The target is a DUF2922 domain-containing protein from Lactobacillus.

Target sequence: MAETTKALKLTFTNSEGKKSSLTLSKVAKDLTPEIIGQAMEKISQANVFNKEGKDLYISPQGAVYIERTVTDAYTNPEAKDDKQD

Starting nanobody, numbered sequentially along the chain: EVQLQASGGGLVQAGGSLRLSCAASGRTSSIFAMAWFRQAPGKEREFVTAINTLFDTISYTDSVKGRFTISRDNAKNTVYLEMNSLKPEDTAVYYCATLGGKVVTDLYDESEYNYWGQGTQVTVSS

Predicted complex (target, then binder):
Amino acid sequence: MAETTKALKLTFTNSEGKKSSLTLSKVAKDLTPEIIGQAMEKISQANVFNKEGKDLYISPQGAVYIERTVTDAYTNPEAKDDKQD
Amino acid sequence: EVQLQASGGGLVQAGGSLRLSCAASGRTSSIFAMAWFRQAPGKEREFVTAINTLFDTISYTDSVKGRFTISRDNAKNTVYLEMNSLKPEDTAVYYCATLGGKVVTDLYDESEYNYWGQGTQVTVSS
Repeated sequence: MAETTKALKLTFTNSEGKKSSLTLSKVAKDLTPEIIGQAMEKISQANVFNKEGKDLYISPQGAVYIERTVTDAYTNPEAKDDKQD
Repeated sequence: EVQLQASGGGLVQAGGSLRLSCAASGRTSSIFAMAWFRQAPGKEREFVTAINTLFDTISYTDSVKGRFTISRDNAKNTVYLEMNSLKPEDTAVYYCATLGGKVVTDLYDESEYNYWGQGTQVTVSS
């Protein structure tokens, strides 16, 4: 069985001039470029995201949607899924 | 740090209405989402609704769509949950939650939220 997921990856320049990314899933479906750009500006203007002395999301660079498809190739008929419920 | 205060719960008959409030204080400039979860006796806590202020989007769990409305006061760090056409199965402690210092990547996942209100009891009698 195949499973497809879609995530939105936002890429910023951090305070060291390198790229830092933030990936969103299930919270961002089919957003317009205008809405995405405004959200990235909100994140940059808040400037409250720091890790190990770096400000992570200083300047918006771009955003992409990432689709990932997982297709089962083999399942042992005697095995059980680790997830119990 | 963020502190959340949930209020507005009570006892109501089936078909009735309640309005819950969740007020945030502290470092609220890092908040881009606020959510309501609920926990009925003997059940796990479940997602009810959330507002994402980065994208101005709202999500509801299927069982409350058309009956519950989440809203936000832009001038206050407060969200409201208008609950209409209440049913006995809506009986639960309602919690508001948020994530400070990060952006919520899965609104439905309670493990992503690091700040929680104390909860407010909603009881719907038949």

However plausible they appear, all structures and binding effects described here are computed, not measured.

The first trial swaps the nanobody's phenylalanine 55 to tyrosine in CDR2 and valine 103 to leucine in CDR3, for a large predicted loss. In the parent sequence, Phe55 lies against target Leu24, Leu31, Ile35 and Ala39, while Val103 meets target Leu22, Leu24, Ile43 and Phe49. The variant cannot be placed reliably. These nonpolar sites may have little room for an added hydroxyl or a differently branched side chain.

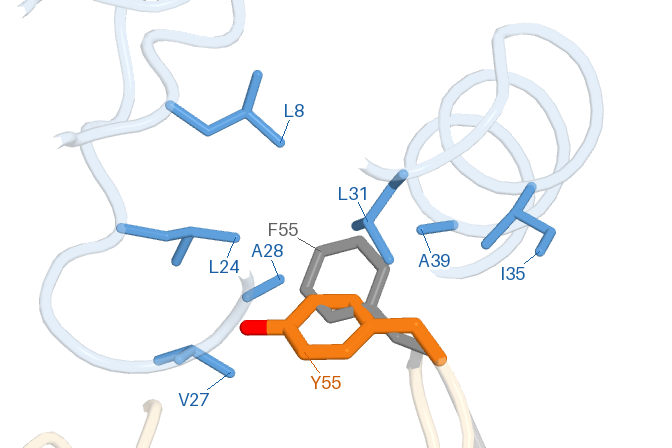
Phenylalanine 55 to tyrosine near target Leu24, Leu31, Ile35 and Ala39, with the old side chain gray, the new one orange and target residues blue. Here and below, any dashes link polar atoms that lie close in one sampled model; the text follows the consensus of the predictions, so the two can differ.

Changing serine 30 to aspartate and phenylalanine 32 to leucine, both in CDR1, is predicted to destabilize the complex severely. The original residues touch target Val48 and Phe49, respectively, and no dependable binding mode emerges without them. Placing a charge beside valine and removing an aromatic partner for phenylalanine could both be costly.

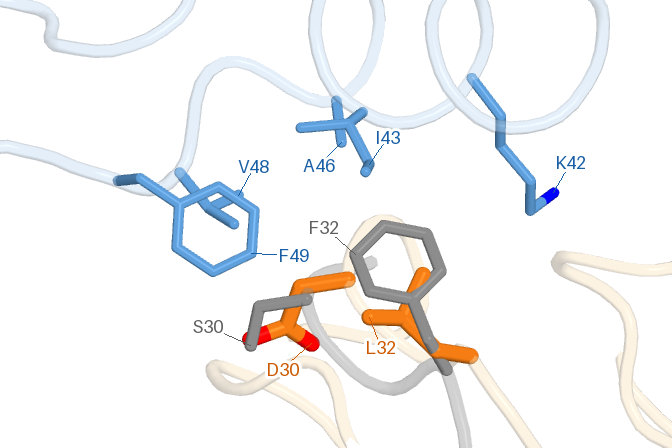
Serine 30 to aspartate and phenylalanine 32 to leucine, near target Ala46, Val48 and Phe49.

With serine 30 to phenylalanine and phenylalanine 55 to glycine, the nanobody is expected to be a much weaker binder. Its position on the target becomes uncertain. Glycine leaves no side chain to cover the hydrophobic patch around target Leu24 and Leu31, and a new ring at position 30, formerly beside target Val48, apparently does not compensate.

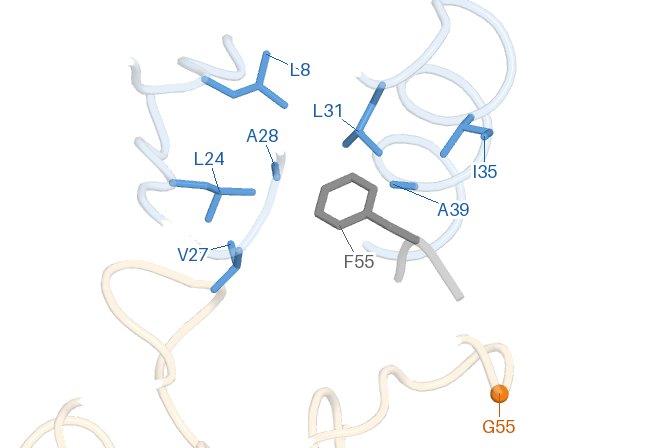
Phenylalanine 55 to glycine, overlaid on the parent's pose, near target Leu24, Leu31, Ile35 and Ala39.

The next trial combines isoleucine 31 to threonine in CDR1 with threonine 105 to aspartate in CDR3, and is predicted to boost binding. Position 31 makes no persistent contact in either form. Thr105 touched only target Leu24, whereas Asp105 also reaches Ser25 and Lys26, hydrogen-bonding to both backbones and to the Ser25 side chain. A carboxylate suits such exposed loop donors, which probably explains the gain, though the swaps are not tested separately.

Elsewhere, the nanobody's Phe55 picks up target Leu8, while its Leu54 loses a backbone hydrogen bond to target Lys42 and its Asp106 loses a salt bridge to target Lys26. This variant becomes the parent sequence.

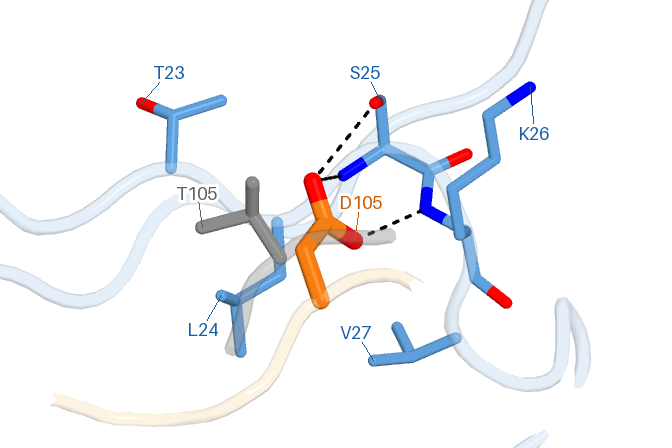
Threonine 105 to aspartate beside target Leu24, Ser25, Lys26 and Val27.

Swapping serine 30 to glycine and phenylalanine 55 to aspartate is predicted to diminish binding sharply, and leaves no credible docked arrangement. The parent's Phe55 is surrounded by target Leu8, Leu24, Val27, Leu31, Ile35 and Ala39, none of whose side chains can offset a buried charge. Glycine also removes the small side chain next to target Val48.

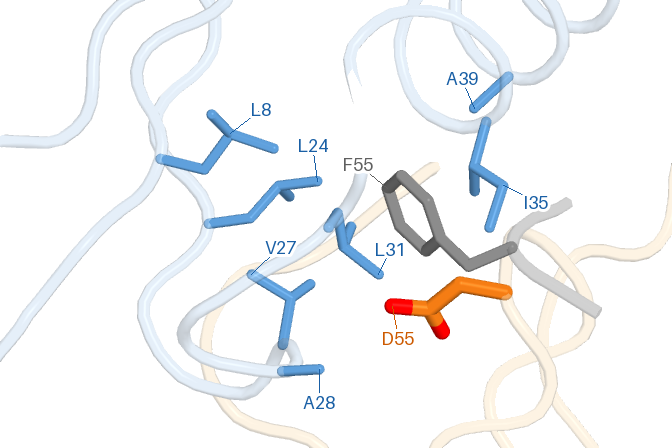
Phenylalanine 55 to aspartate among target Leu8, Leu24, Val27, Leu31, Ile35 and Ala39.

Three swaps follow: phenylalanine 32 to tryptophan, aspartate 56 to lysine in CDR2 and glycine 101 to threonine in CDR3. Together they give a predicted loss. Trp32 adds target Ile43 to the existing contacts with Lys42, Ala46 and Phe49, and Thr101 meets target Val48 where glycine only grazed Phe49. Lys56, however, trades the salt bridge with target Lys42 for a hydrogen bond to Gln38.

The nanobody's Asp106 regains its salt bridge, but Thr53 loses its backbone hydrogen bond to target Lys42, and Phe55 leaves target Leu8 and Ile35. Reversing the charge next to Lys42 plausibly outweighs the added contacts.

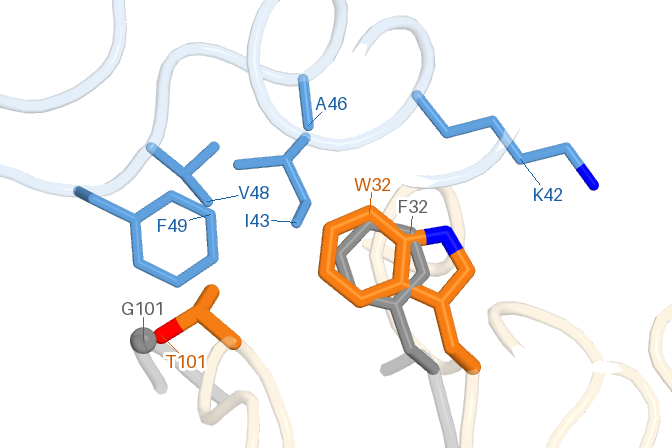
Phenylalanine 32 to tryptophan and glycine 101 to threonine, near target Lys42, Ile43, Ala46, Val48 and Phe49.

A trial of serine 30 to threonine, phenylalanine 32 to leucine and leucine 54 to phenylalanine is predicted to destabilize the complex greatly. The parent's Leu54, in CDR2, rests on the target helix at Ala39, Lys42 and Ile43, where a rigid ring may fit poorly. Position 32 again gives up its aromatic contact with target Phe49. With no reliable model of the new interface, the causes cannot be separated.

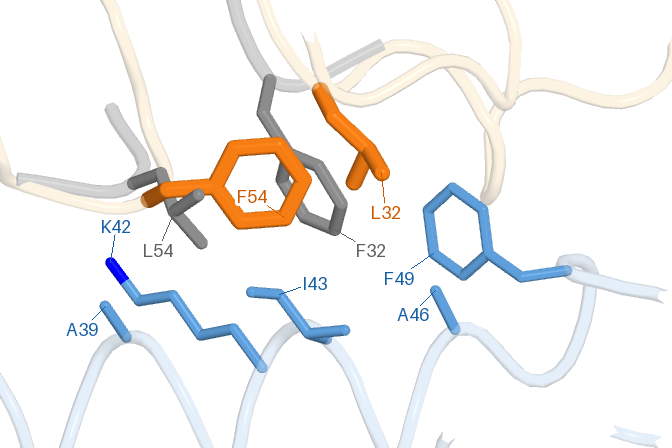
Leucine 54 to phenylalanine and phenylalanine 32 to leucine, near target Ala39, Lys42, Ile43 and Phe49.

Phenylalanine 55 to tryptophan, paired with aspartate 106 to tyrosine in CDR3, is expected to make a far weaker binder. The variant has no well-defined placement. Tryptophan remains aromatic but may be too large for the site around target Leu24 and Leu31, while tyrosine removes the negative charge beside target Lys26.

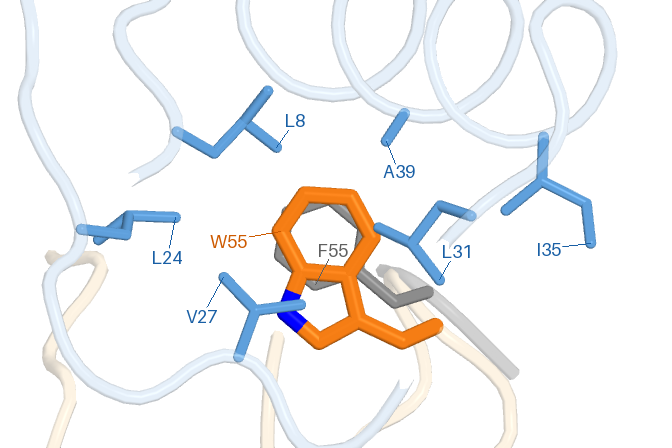
Phenylalanine 55 to tryptophan among target Leu8, Leu24, Val27, Leu31, Ile35 and Ala39.

Swapping aspartate 105 to proline and aspartate 106 to tryptophan brings a steep predicted loss. Both carboxylates facing the target's Ser25–Lys26 loop disappear, and the docking becomes unreliable. Proline cannot reproduce the side-chain hydrogen bonds of Asp105 and may also constrain CDR3 unfavorably.

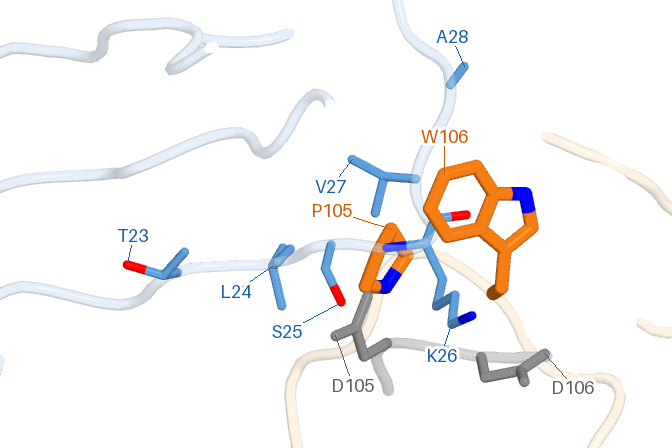
Aspartate 105 to proline and aspartate 106 to tryptophan, overlaid on the parent's pose, beside target Leu24 through Val27.

The combination of alanine 33 to serine in CDR1, threonine 53 to tryptophan in CDR2 and valine 103 to isoleucine is predicted to stabilize the complex. Position 33 still has no lasting target contact, and Trp53 keeps the backbone hydrogen bond to target Lys42. Ile103 retains target Leu24, Ile43 and Phe49 but loses Leu22, so the swapped residues' own contacts do not explain the gain.

A subtle reseating may contribute, since the nanobody's Asp105 adds hydrogen bonds to the backbone of target Val27, one through its own backbone. Phe55 exchanges target Leu8 for Ala28, and Phe32 loses target Lys42. All three swaps enter the parent sequence.

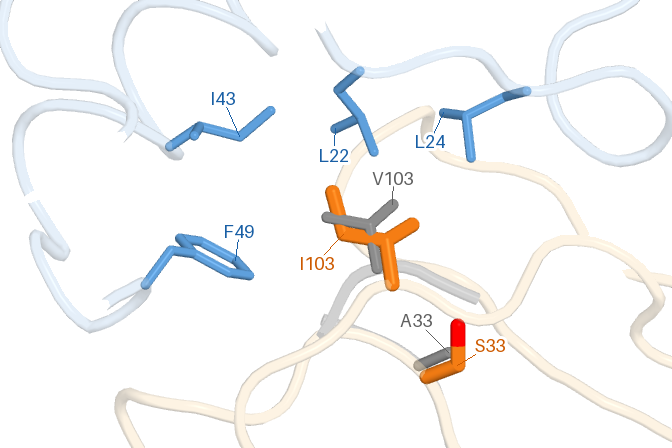
Valine 103 to isoleucine and alanine 33 to serine, with target Leu22, Leu24, Ile43 and Phe49.

Serine 29 to histidine in CDR1, together with aspartate 106 to asparagine, is predicted to diminish binding substantially. Ser29 brushed target Ala46 and Val48, and His29 brushes only Ala46. The parent's Asp106 is by now salt-bridged to target Lys26 again, whereas neutral Asn106 holds no consistent contact. The nanobody shifts, separating its Phe55 from target Ala28 and breaking the bonds between its Asp105 and target Val27. Because asparagine nearly matches aspartate in shape, the missing charge is a likely contributor.

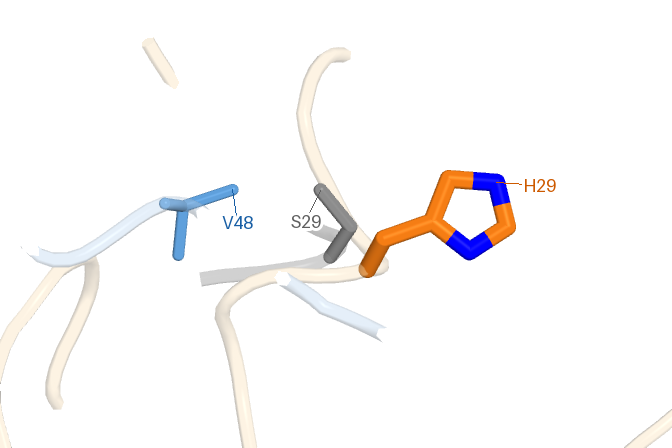
Serine 29 to histidine near target Val48.

With lysine 102 to tyrosine and aspartate 105 to tryptophan, both in CDR3, the nanobody is expected to be a much weaker binder. Lys102 only skims target Phe49, while Asp105 bonds along target Ser25, Lys26 and Val27. The variant yields no trustworthy complex, possibly because a bulky indole cannot accept hydrogen bonds as the carboxylate does.

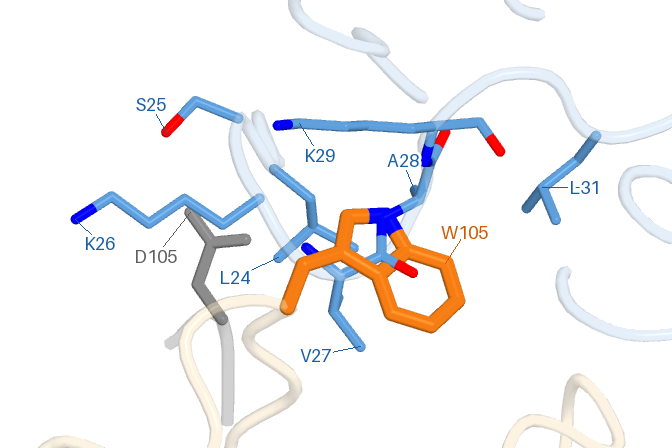
Aspartate 105 to tryptophan, overlaid on the parent's pose, near target Ser25, Lys26, Val27 and Leu31.

Two CDR2 swaps, asparagine 52 to aspartate and threonine 57 to valine, produce a predicted gain. Both positions move from glancing to firm contact with target Val27. Valine replaces threonine's hydroxyl with a methyl group, which should suit this nonpolar neighbor; Asp52 forms no salt bridge, so any benefit from its charge is unexplained. The nanobody's Phe32 also gains target Val48, while Phe55 loses target Ile35. Both swaps are carried into the parent sequence.

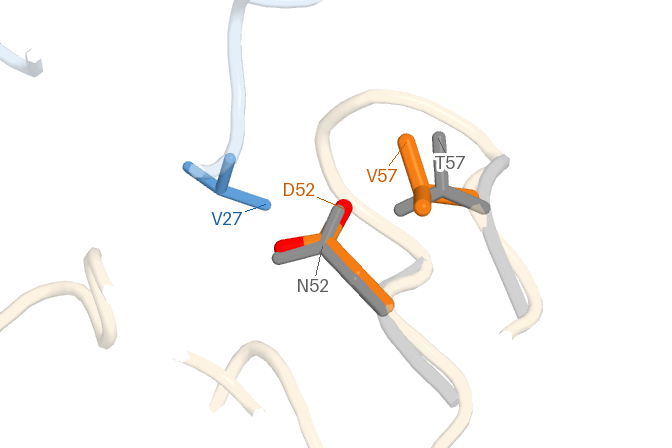
Asparagine 52 to aspartate and threonine 57 to valine beside target Val27.

Combining phenylalanine 55 to alanine, aspartate 105 to threonine and leucine 107 to proline in CDR3 is predicted to destabilize the complex markedly. No convincing placement remains. The swaps remove the ring against target Leu24 and Leu31, the carboxylate at the Ser25 loop and the leucine covering target Val27, and any of these could matter.

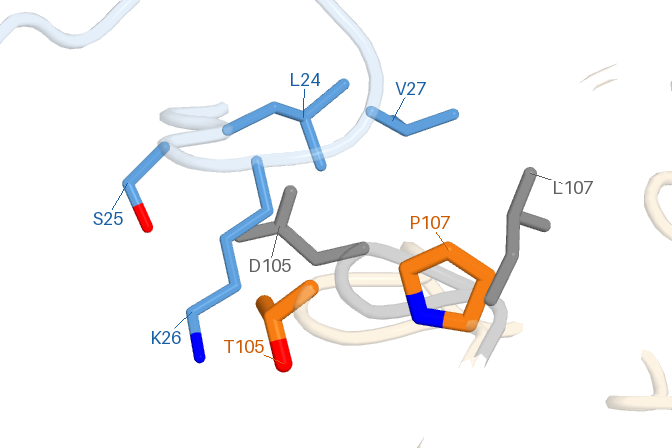
Aspartate 105 to threonine and leucine 107 to proline, overlaid on the parent's pose, beside target Leu24 through Val27.

Leucine 54 to tyrosine with aspartate 106 to histidine gives a large predicted loss, and the binding geometry is unresolved. Tyrosine may crowd the target helix at Ala39, Lys42 and Ile43, as suspected for phenylalanine. Histidine cannot maintain the salt bridge to target Lys26.

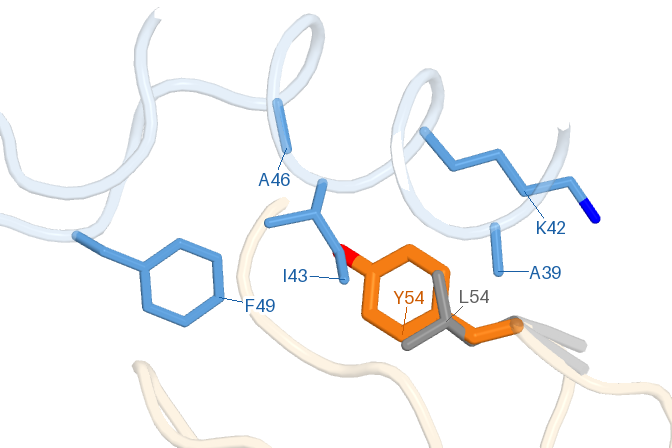
Leucine 54 to tyrosine near target Ala39, Lys42 and Ile43.

Swapping valine 104 to methionine in CDR3 and aspartate 105 to isoleucine is predicted to diminish binding greatly. Met104 loses valine's light touch on target Val27. Ile105 finds target Val27 and Leu31 but forfeits the hydrogen bonds to the loop, suggesting that nonpolar contact is a poor substitute here. The nanobody's Leu54 recovers its backbone bond to target Lys42, but Phe32 leaves target Ala46 and Val48, and Asp52 leaves target Val27.

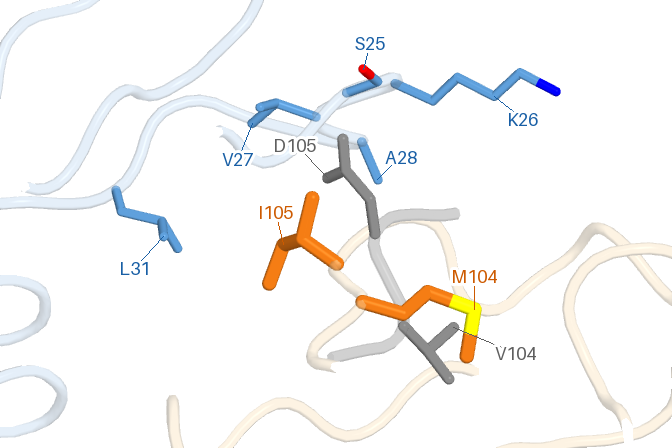
Aspartate 105 to isoleucine and valine 104 to methionine, with the parent overlaid on the new pose, near target Ser25, Lys26, Val27 and Leu31.

Phenylalanine 32 to tyrosine, lysine 102 to tyrosine and isoleucine 103 to tryptophan together are expected to make a far weaker binder. All three positions border target Phe49, and Ile103 also fits against target Leu24 and Ile43. Added bulk may overfill this region, although the variant's placement is too uncertain to show a clash.

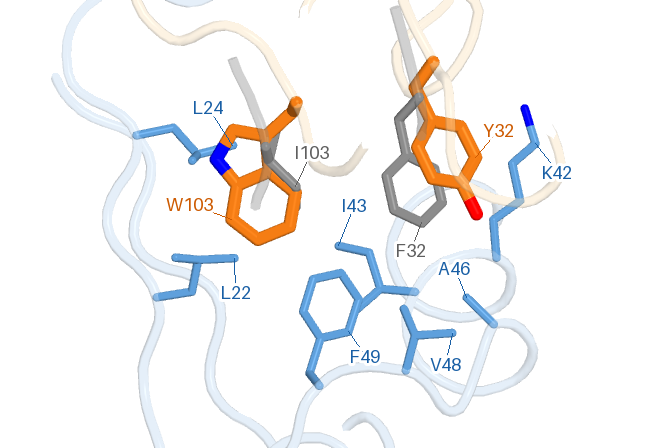
Isoleucine 103 to tryptophan and phenylalanine 32 to tyrosine, near target Leu24, Ile43, Val48 and Phe49.

A trial of leucine 54 to isoleucine, valine 104 to threonine and aspartate 105 to proline results in a heavy predicted loss. Ile54 preserves the contacts with target Ala39, Lys42 and Ile43, but Thr104 loses its slight contact with target Val27. Pro105 merely grazes target Leu24 and Val27 and makes none of aspartate's hydrogen bonds, the likeliest cause. The nanobody's Asp52 and Phe55 also withdraw from target Val27, and Phe55 from Ala28.

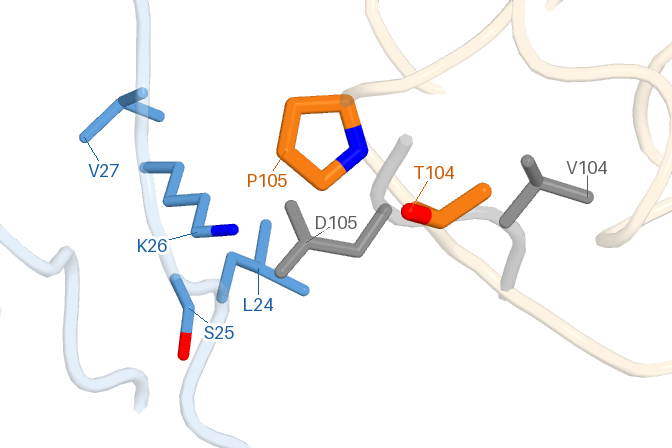
Aspartate 105 to proline and valine 104 to threonine beside target Leu24, Ser25, Lys26 and Val27.

The best design is the current parent sequence, with Thr31, Ser33, Asp52, Trp53, Val57, Ile103 and Asp105. It is expected to be a much stronger binder than the starting nanobody, though confidence in its modelled interface is moderate.

Final sequence: EVQLQASGGGLVQAGGSLRLSCAASGRTSSTFSMAWFRQAPGKEREFVTAIDWLFDVISYTDSVKGRFTISRDNAKNTVYLEMNSLKPEDTAVYYCATLGGKIVDDLYDESEYNYWGQGTQVTVSS

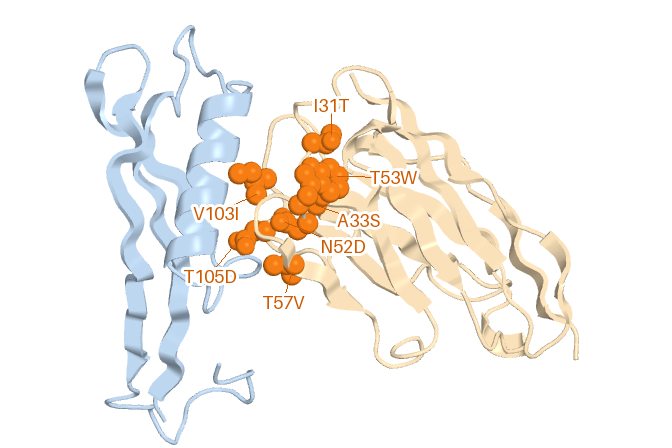
The final complex, with the target pale blue, the nanobody pale orange and side chains that differ from the start as orange spheres.

Since every trial combines swaps, individual preferences remain inferences. The predictions favor closely fitted hydrophobic side chains on the nanobody: Phe55 against target Leu24 and Leu31, Leu54 on the helix, isoleucine or valine at 103 between target Leu24 and Ile43, Phe32 by target Phe49, and Val57 and Leu107 around target Val27. They also favor three aspartates, with Asp105 hydrogen-bonding to the target's Ser25–Val27 loop, Asp56 pairing with target Lys42 and Asp106 with target Lys26. They argue against removing or reversing those charges, replacing Phe55, or introducing aromatic bulk at positions 54 and 103.